# Side-chain swaps in a nanobody against a glycosyltransferase domain

Target, the glycosyltransferase subfamily 4-like N-terminal domain-containing protein of Alkalilimnicola ehrlichii: MSKRVLHLRGSSAFLGAEHVVLELARQSHRYGFEAVIGIPLESDQPEPELVRFAEQEDIRVQRLPCKGRFDAGLARRLQRCVRQNAIDLIHSHGYKEDFYALLARSGVPLVATNHLWKRSTWALRSYAKIDGYVLRHFDHTVAVSQPIYQEMLAAGIAPEKLSKIPNGIDPNRFEPARGNQTR

Starting nanobody (VHH): QVQLVESGGGSVQAGGSLRLSCAASGSTLSIKALGWFRQAPGKEREGVAALIVLIKSTYYADSVKGRFTVSLDNAKNTVYLQMNSLKPEDTALYYCAASSNFFVLPLDPGSYAYWGQGTQVTVSA

Predicted structure:
Amino acid sequence: MSKRVLHLRGSSAFLGAEHVVLELARQSHRYGFEAVIGIPLESDQPEPELVRFAEQEDIRVQRLPCKGRFDAGLARRLQRCVRQNAIDLIHSHGYKEDFYALLARSGVPLVATNHLWKRSTWALRSYAKIDGYVLRHFDHTVAVSQPIYQEMLAAGIAPEKLSKIPNGIDPNRFEPARGNQTR
Amino acid sequence: QVQLVESGGGSVQAGGSLRLSCAASGSTLSIKALGWFRQAPGKEREGVAALIVLIKSTYYADSVKGRFTVSLDNAKNTVYLQMNSLKPEDTALYYCAASSNFFVLPLDPGSYAYWGQGTQVTVSA
């Protein structure tokens, strides 16, 4: 039986991180996973284009209602989503998503990809510091570039739980199913 | 750096059982997957069984499903392959392998960077 991964990403835009999430979902079967995309949705937001693209490719989407900037109920809905969909792994893609994944205490392993810690405002710098602490509790983390990798090391994330994967996607994704990389 | 040492190989008659062991040492916290591979003379190395550590999932080649079981003892950093109902076709040099890569194709030898020396399994008719 294939294991199920929940890719958690809330966004109103379709940019670099959303492309990564969609591509990870497309490639999941190669790695023995079935992908589900979890989308926190605020009531005053249009559905992100990620939903449309995912559903056009028959990738399962789980909409997770979220009431405002902070909603403790989102953690409960996430926990329910994990149970009802038999999710084996949560892979979060954003500081808000990282926080809710940890808060949900779902009982499954937690993985995060850090696409960028924005630091242009005081609030964003604060969110980045908090996320550095949150990610220390994750089972594994992914940096999409060398600068992000160094920031995550500096934040105290253990090297054995941190991978640098450029653009967040396996570099072998364009090759046949049999990889040719050996050490 | 990860070092792998296999043991438990030997000769057995068809229908018999063997248990292979692979002790891992070194940077074992970095291991994301552990696998068993085999290579018969004149054939390519093929995946037999694998375990993905994070999600504790197991994978088997169709030719061994129901006969072989892979398991991990975290306290001893040792992965096992229990081989039951052995057939002459199972005769091969068996390797333990480990991957520190986040992305692993469980039964693909190209996904694994660390290899043991191999242990011979011979099954006579």

Numbering ran sequentially along each chain, not by an antibody scheme. All structures, and the binding outcomes drawn from them, were computed rather than measured.

The site combined hydrophobic strand residues (L89, V111, I165), a helix (L24, R30, Y31) and a polar side (D139, H140, E160). The binder's CDR1 met the polar side, CDR2 lay around target F33 and P109, and CDR3 covered the strands and helix. Each design was compared with the reference, the best design up to that point.

## L54R+F102P

In CDR2, L54 lay against target P109 and D139; in CDR3, F102 covered target V111, H140, V142 and I165. Predicted binding worsened, and the pair was dropped. No reliable pose emerged. Either burying a charge or trading an aromatic ring for a backbone-constraining proline could have been responsible.

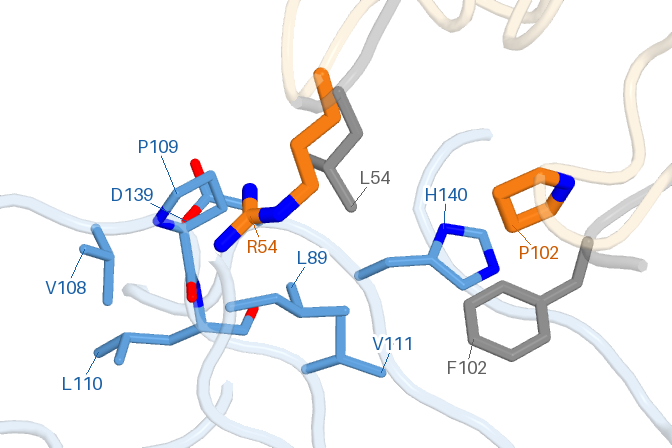
L54R+F102P laid onto the earlier pose near target P109, V111, D139 and H140, with old side chains gray, new ones orange and target residues blue. In every panel, a dashed line is a polar contact in that particular model; a bond that most other predictions lack is treated as absent in the text.

## Y59A+F102Y

Y59 in CDR2 grazed target K3, Y31 and G32, while F102 sat over the strands. The pair likely made the binder neither tighter nor looser, and the reference stayed. In a shifted pose, A59 had no stable contact, Y102 met target F33, L89 and V111, and binder L54 reached L89. Tyrosine plausibly preserved the aromatic packing.

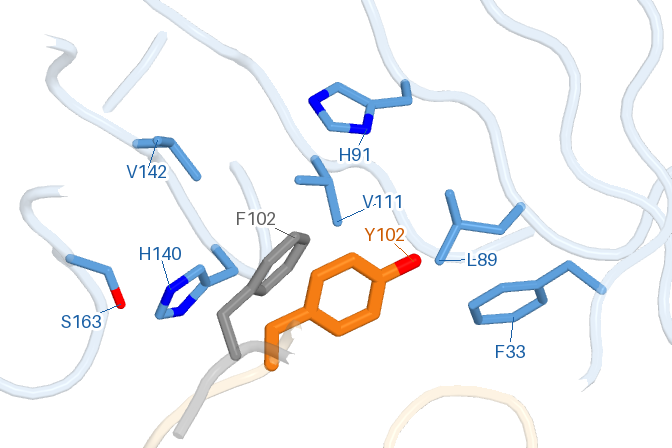
F102Y with target F33, L89, V111 and H140.

## S30H+I55Q

S30 in CDR1 only brushed target E160, whereas I55 in CDR2 nestled against target K3, F33 and L89. The pair was predicted to be affinity-reducing and was discarded. The binder could not be placed with confidence. Polar glutamine may have suited that greasy patch poorly, though histidine's part was not separated.

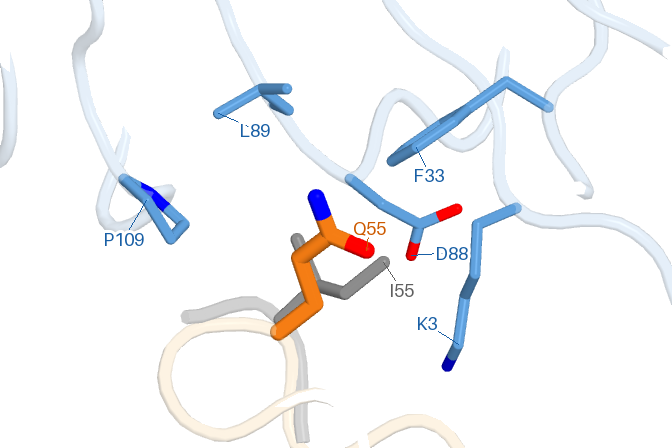
I55Q laid onto the earlier pose near target K3, F33 and L89.

## K32R+L105A

K32 in CDR1 leaned on target H140 and hydrogen-bonded to the E160 backbone; L105 in CDR3 rested on target R30 and Y31. Predicted affinity increased greatly, and this design became the reference.

R32 kept lysine's contacts and added a hydrogen bond to H140, as a guanidinium group's extra donors allow. A105 only skimmed the helix. The pose shifted: binder S30 gained target E160, F103 gained H91, and F102 exchanged H140 and V142 for L89, while L54 left P109. The new bond and the reseating could both have helped.

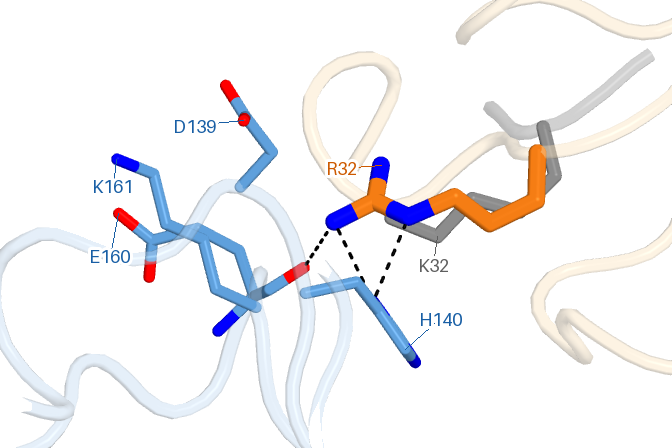
K32R with target D139, H140, E160 and K161.

## L54R+A105Q

L54 now touched target D139, and A105 lay at the edge of target R30 and Y31. After these swaps, computed affinity was far lower, so neither was kept. No dependable pose was found. This second setback involving R54 cast suspicion on it despite the nearby acid, but it was never tested alone.

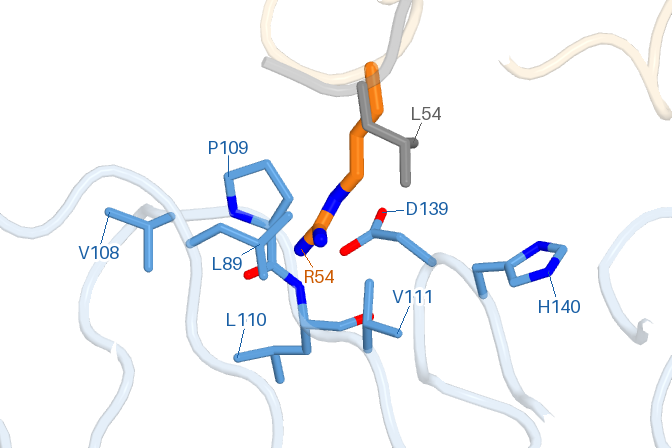
L54R laid onto the earlier pose near target P109, V111 and D139.

## L29S+P106L

L29 in CDR1 contacted target E160, and P106 in CDR3 contacted target Y31. With both swaps made, modelled affinity climbed, giving a new reference.

S29 only brushed E160. L106 kept Y31 and formed a backbone-to-backbone hydrogen bond with target R30. Binder I52 gained target F33 and I55 gained P109, although Y59 lost its hold on G32. Replacing proline frees a backbone NH and loosens the loop, a plausible benefit, but L29S may have contributed.

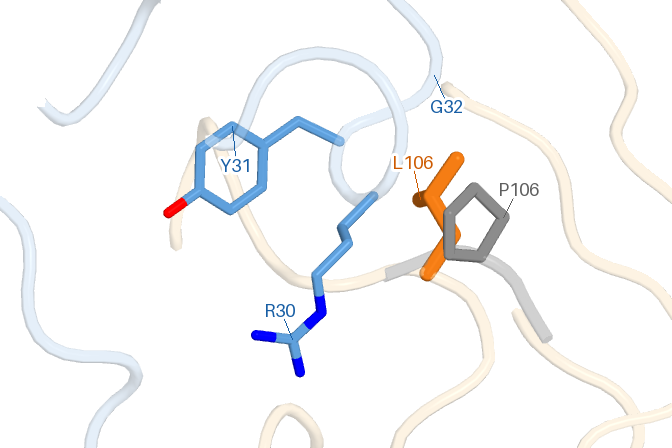
P106L with target R30, Y31 and G32.

## L107F

L107 in CDR3 had no lasting contact with the target. Predicted binding improved, and the swap joined the reference. F107 made no stable contact either, but binder Y59 recovered its packing and backbone hydrogen bond with target G32. Any effect was presumably indirect, perhaps through support of the loops.

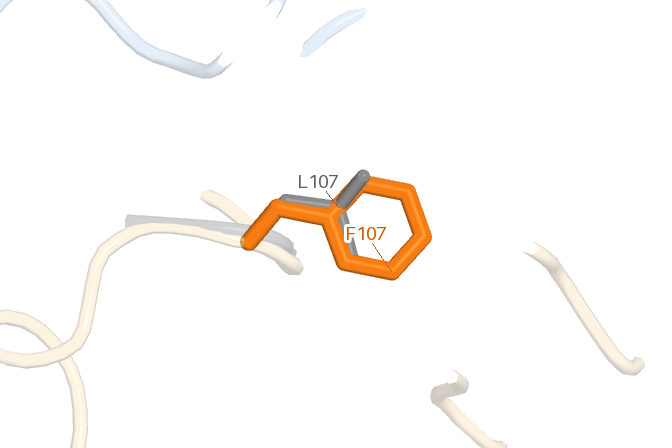
L107F, with no target residue close enough to be drawn.

## F102M

F102 by now lay against target F33, L89, V111 and H140. Methionine likely made a looser binder and was rejected. M102 retained only F33 and L89, the pose moved, and binder I55 lost target P109. Hydrophobicity alone seemed insufficient: a flexible chain covered less than the flat ring.

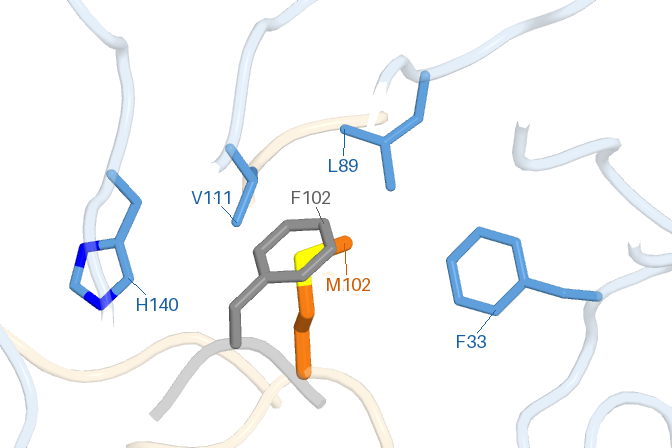
F102M with target F33, L89, V111 and H140.

## R32L+F103Y

R32 hydrogen-bonded to target H140 and the E160 backbone. F103 in CDR3 filled a pocket of target H7, L24, Y31, F33, L89 and H91. The pair was predicted to be strongly affinity-reducing and was dropped.

In a shifted pose, L32 touched H140 but made neither bond. Y103 gained a hydrogen bond to H91 while losing H7 and L89. Both lost polar anchoring and poorer pocket filling were plausible causes.

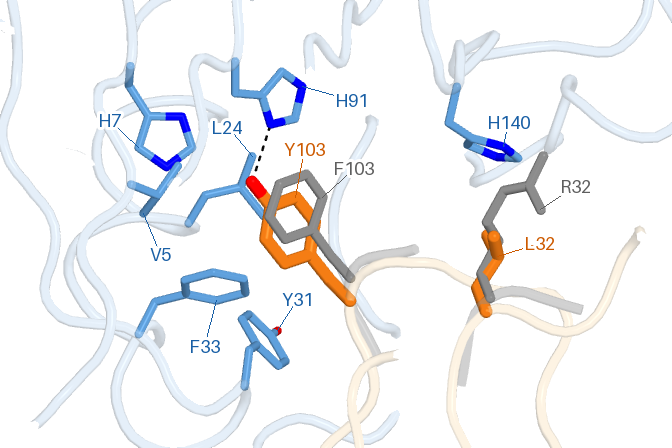
R32L+F103Y with target H7, L24, Y31, F33, H91 and H140.

## S100K

S100 in CDR3 lightly touched target H140 and S163. Predicted affinity was maintained, and the reference stood. K100 remained just as marginal, and binder F102 lost H140. The added charge apparently found no partner.

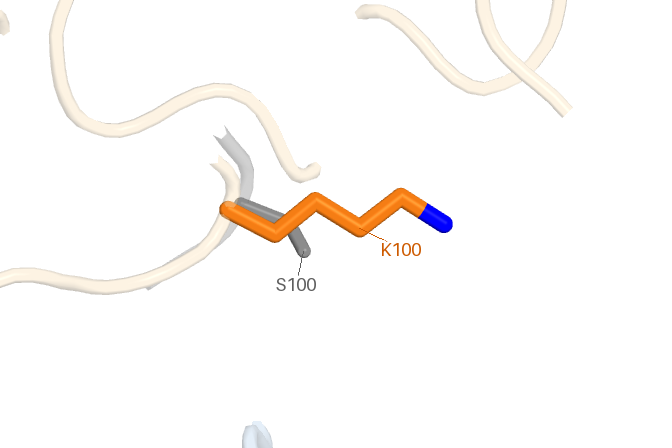
S100K, with no target residue near enough to appear.

## Y59I+F103W

Y59 lay against target G32 and bonded to its backbone; F103 occupied the pocket beside target Y31. After the swaps, computed affinity was about the same, and they were not adopted.

I59 kept the packing without the bond, and binder I52 also reached G32. W103 kept all of phenylalanine's partners, added target V5 and I165, and hydrogen-bonded to H91. The pocket seemed to accept a larger ring, though any gain may have been offset at position 59.

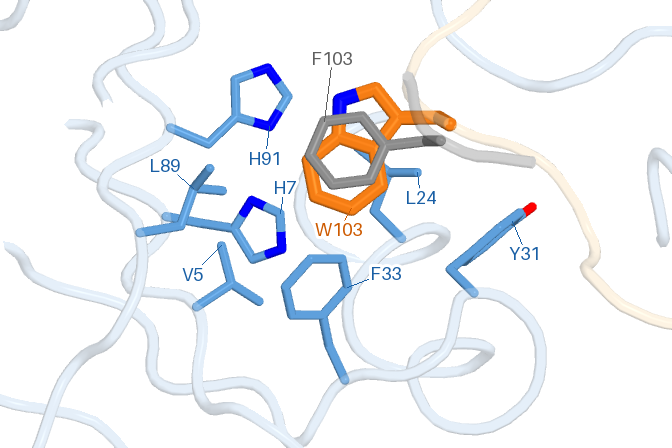
F103W with target V5, H7, L24, Y31, F33, L89 and H91.

## R32T+L54V

R32 bridged target H140 and E160, and L54 touched target D139. Modelled affinity fell steeply, leaving the reference in place. V54 kept D139, but T32 lost both hydrogen bonds. As the pose shifted, binder F102 lost target F33 and F103 lost L89. Threonine was probably too short to bridge, though valine's share was unresolved.

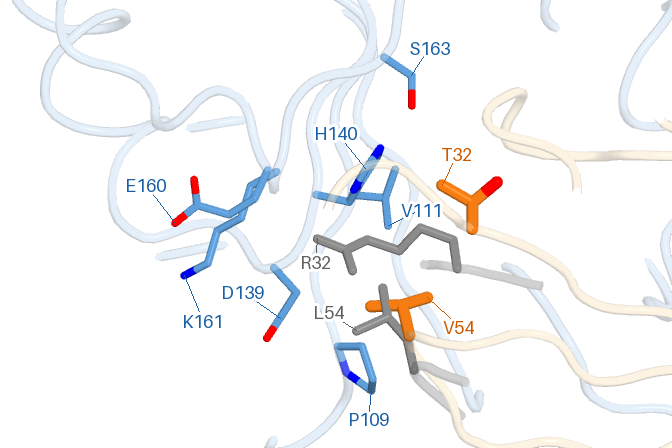
R32T+L54V with target P109, D139, H140 and E160.

## S111K

S111 in CDR3 made no consistent target contact. Predicted binding held, and the swap was not carried forward. K111 only grazed target N167 and D170, forming no salt bridge, which suggested a position too peripheral to matter.

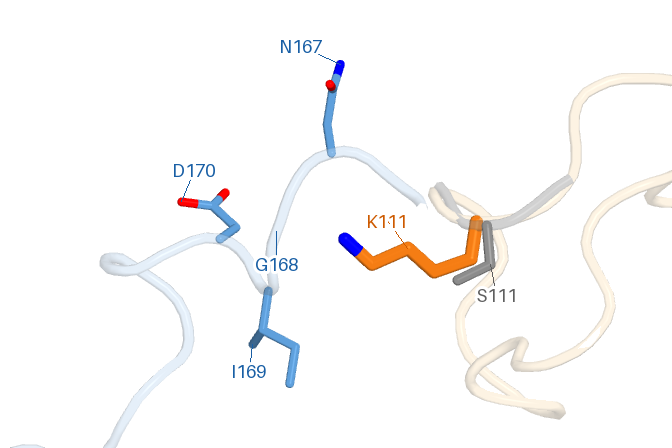
S111K with target N167, G168, I169 and D170.

## R32K

This swap restored the starting residue where R32 bonded to target H140 and E160. It likely made the binder looser, so arginine stayed. K32 kept the E160 backbone bond but lost the one to H140. Binder F102 also lost H140 and F103 lost target L89, while a new bond from binder S100 to target S163 did not compensate. This isolated a benefit of arginine, probably its ability to hold both partners.

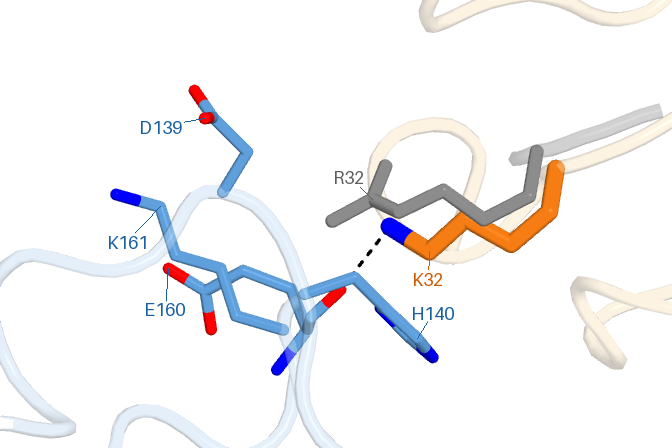
R32K with target D139, H140, E160 and K161.

## R32K+V104L

R32 again gave up its place between target H140 and E160, while V104 in CDR3 had only skimmed target R30 and Y31. The pair was predicted to be strongly affinity-reducing and was rejected.

K32 again lacked the H140 bond, and L104 stayed peripheral, also brushing target D170. Binder S30 lost target E160, I55 lost P109 and F103 lost H7. The larger drop than with R32K alone suggested an added cost from leucine, which its own contacts did not explain.

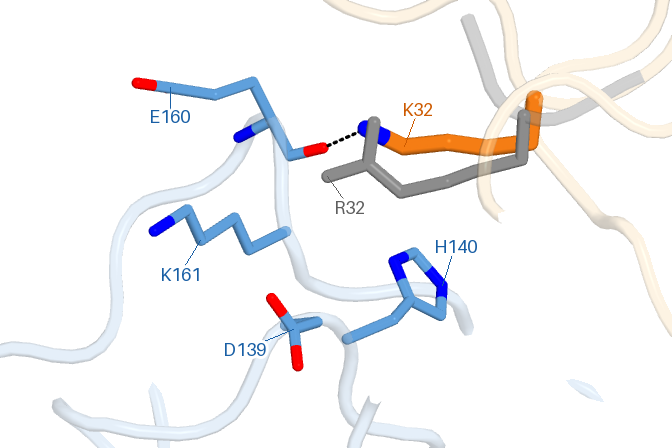
The R32K swap of this pair, with target D139, H140, E160 and K161.

## V104A+A105P

V104 lay at the fringe of target R30 and Y31, and A105 now rested on R30. Computed affinity was maintained, and the reference was unchanged. A104 remained marginal and P105 added Y31, but binder D108 lost its salt bridge to target R30 and F102 lost H140. Gains and losses may have cancelled.

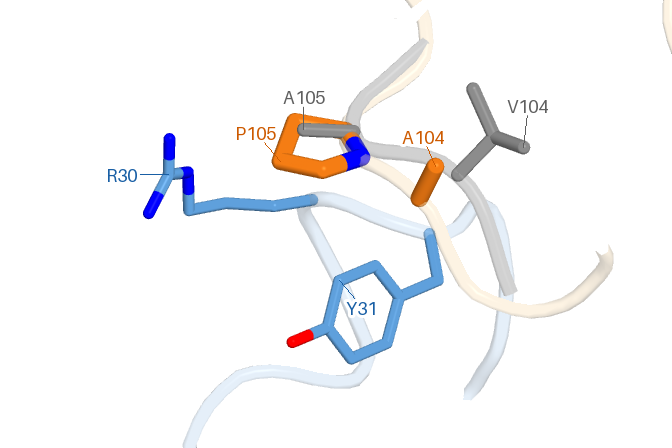
V104A+A105P with target R30 and Y31.

## S29Y+F102N

S29 made only glancing contact with target E160, while F102 covered target F33, L89, V111 and H140. After the swaps, predicted affinity was far lower, and both were discarded. No trustworthy pose remained. Small, polar asparagine probably could not replace the ring, although the bulkier Y29 may also have interfered.

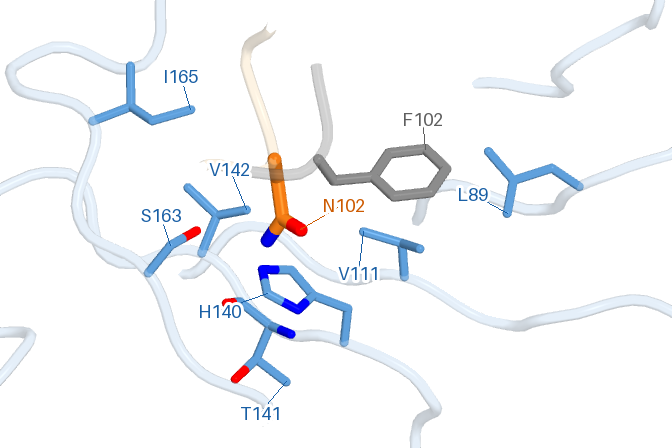
F102N laid onto the earlier pose near target L89, V111, H140 and I165.

## The final design and the target's preferences

The best design overall carried L29S+K32R+L105A+P106L+L107F: QVQLVESGGGSVQAGGSLRLSCAASGSTSSIRALGWFRQAPGKEREGVAALIVLIKSTYYADSVKGRFTVSLDNAKNTVYLQMNSLKPEDTALYYCAASSNFFVALFDPGSYAYWGQGTQVTVSA

Its modelled interface was confident, and it was predicted to bind far better than the start.

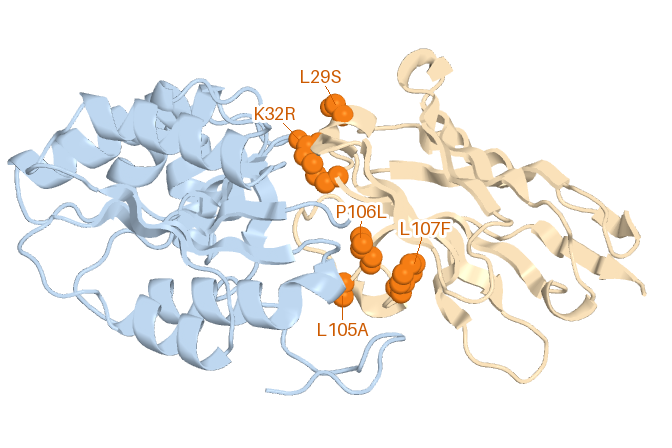
The final complex, with the target pale blue, the binder pale orange and side chains that differ from the start as orange spheres.

The predictions favored two aromatic residues in CDR3: binder 102 over target F33, L89, V111 and H140, and 103 in the pocket between L24, Y31 and H91. Phenylalanine served at both, with Y102 and W103 tolerated in paired swaps. At binder 32 they favored arginine, bonding to target H140 and the E160 backbone.

Around these anchors, the favored design kept hydrophobic I52, L54 and I55 in CDR2, with Y59 bonded to target G32. Small A105, the L106 backbone and D108 engaged target R30, while F107 apparently helped indirectly.

Added lysines at 100 and 111 brought no predicted gain. The predictions argued against lysine at 32 and methionine at 102. Less certainly, since these came in pairs, they disfavored uncharged residues at 32, proline or asparagine at 102, arginine at 54, glutamine at 55 and leucine at 104.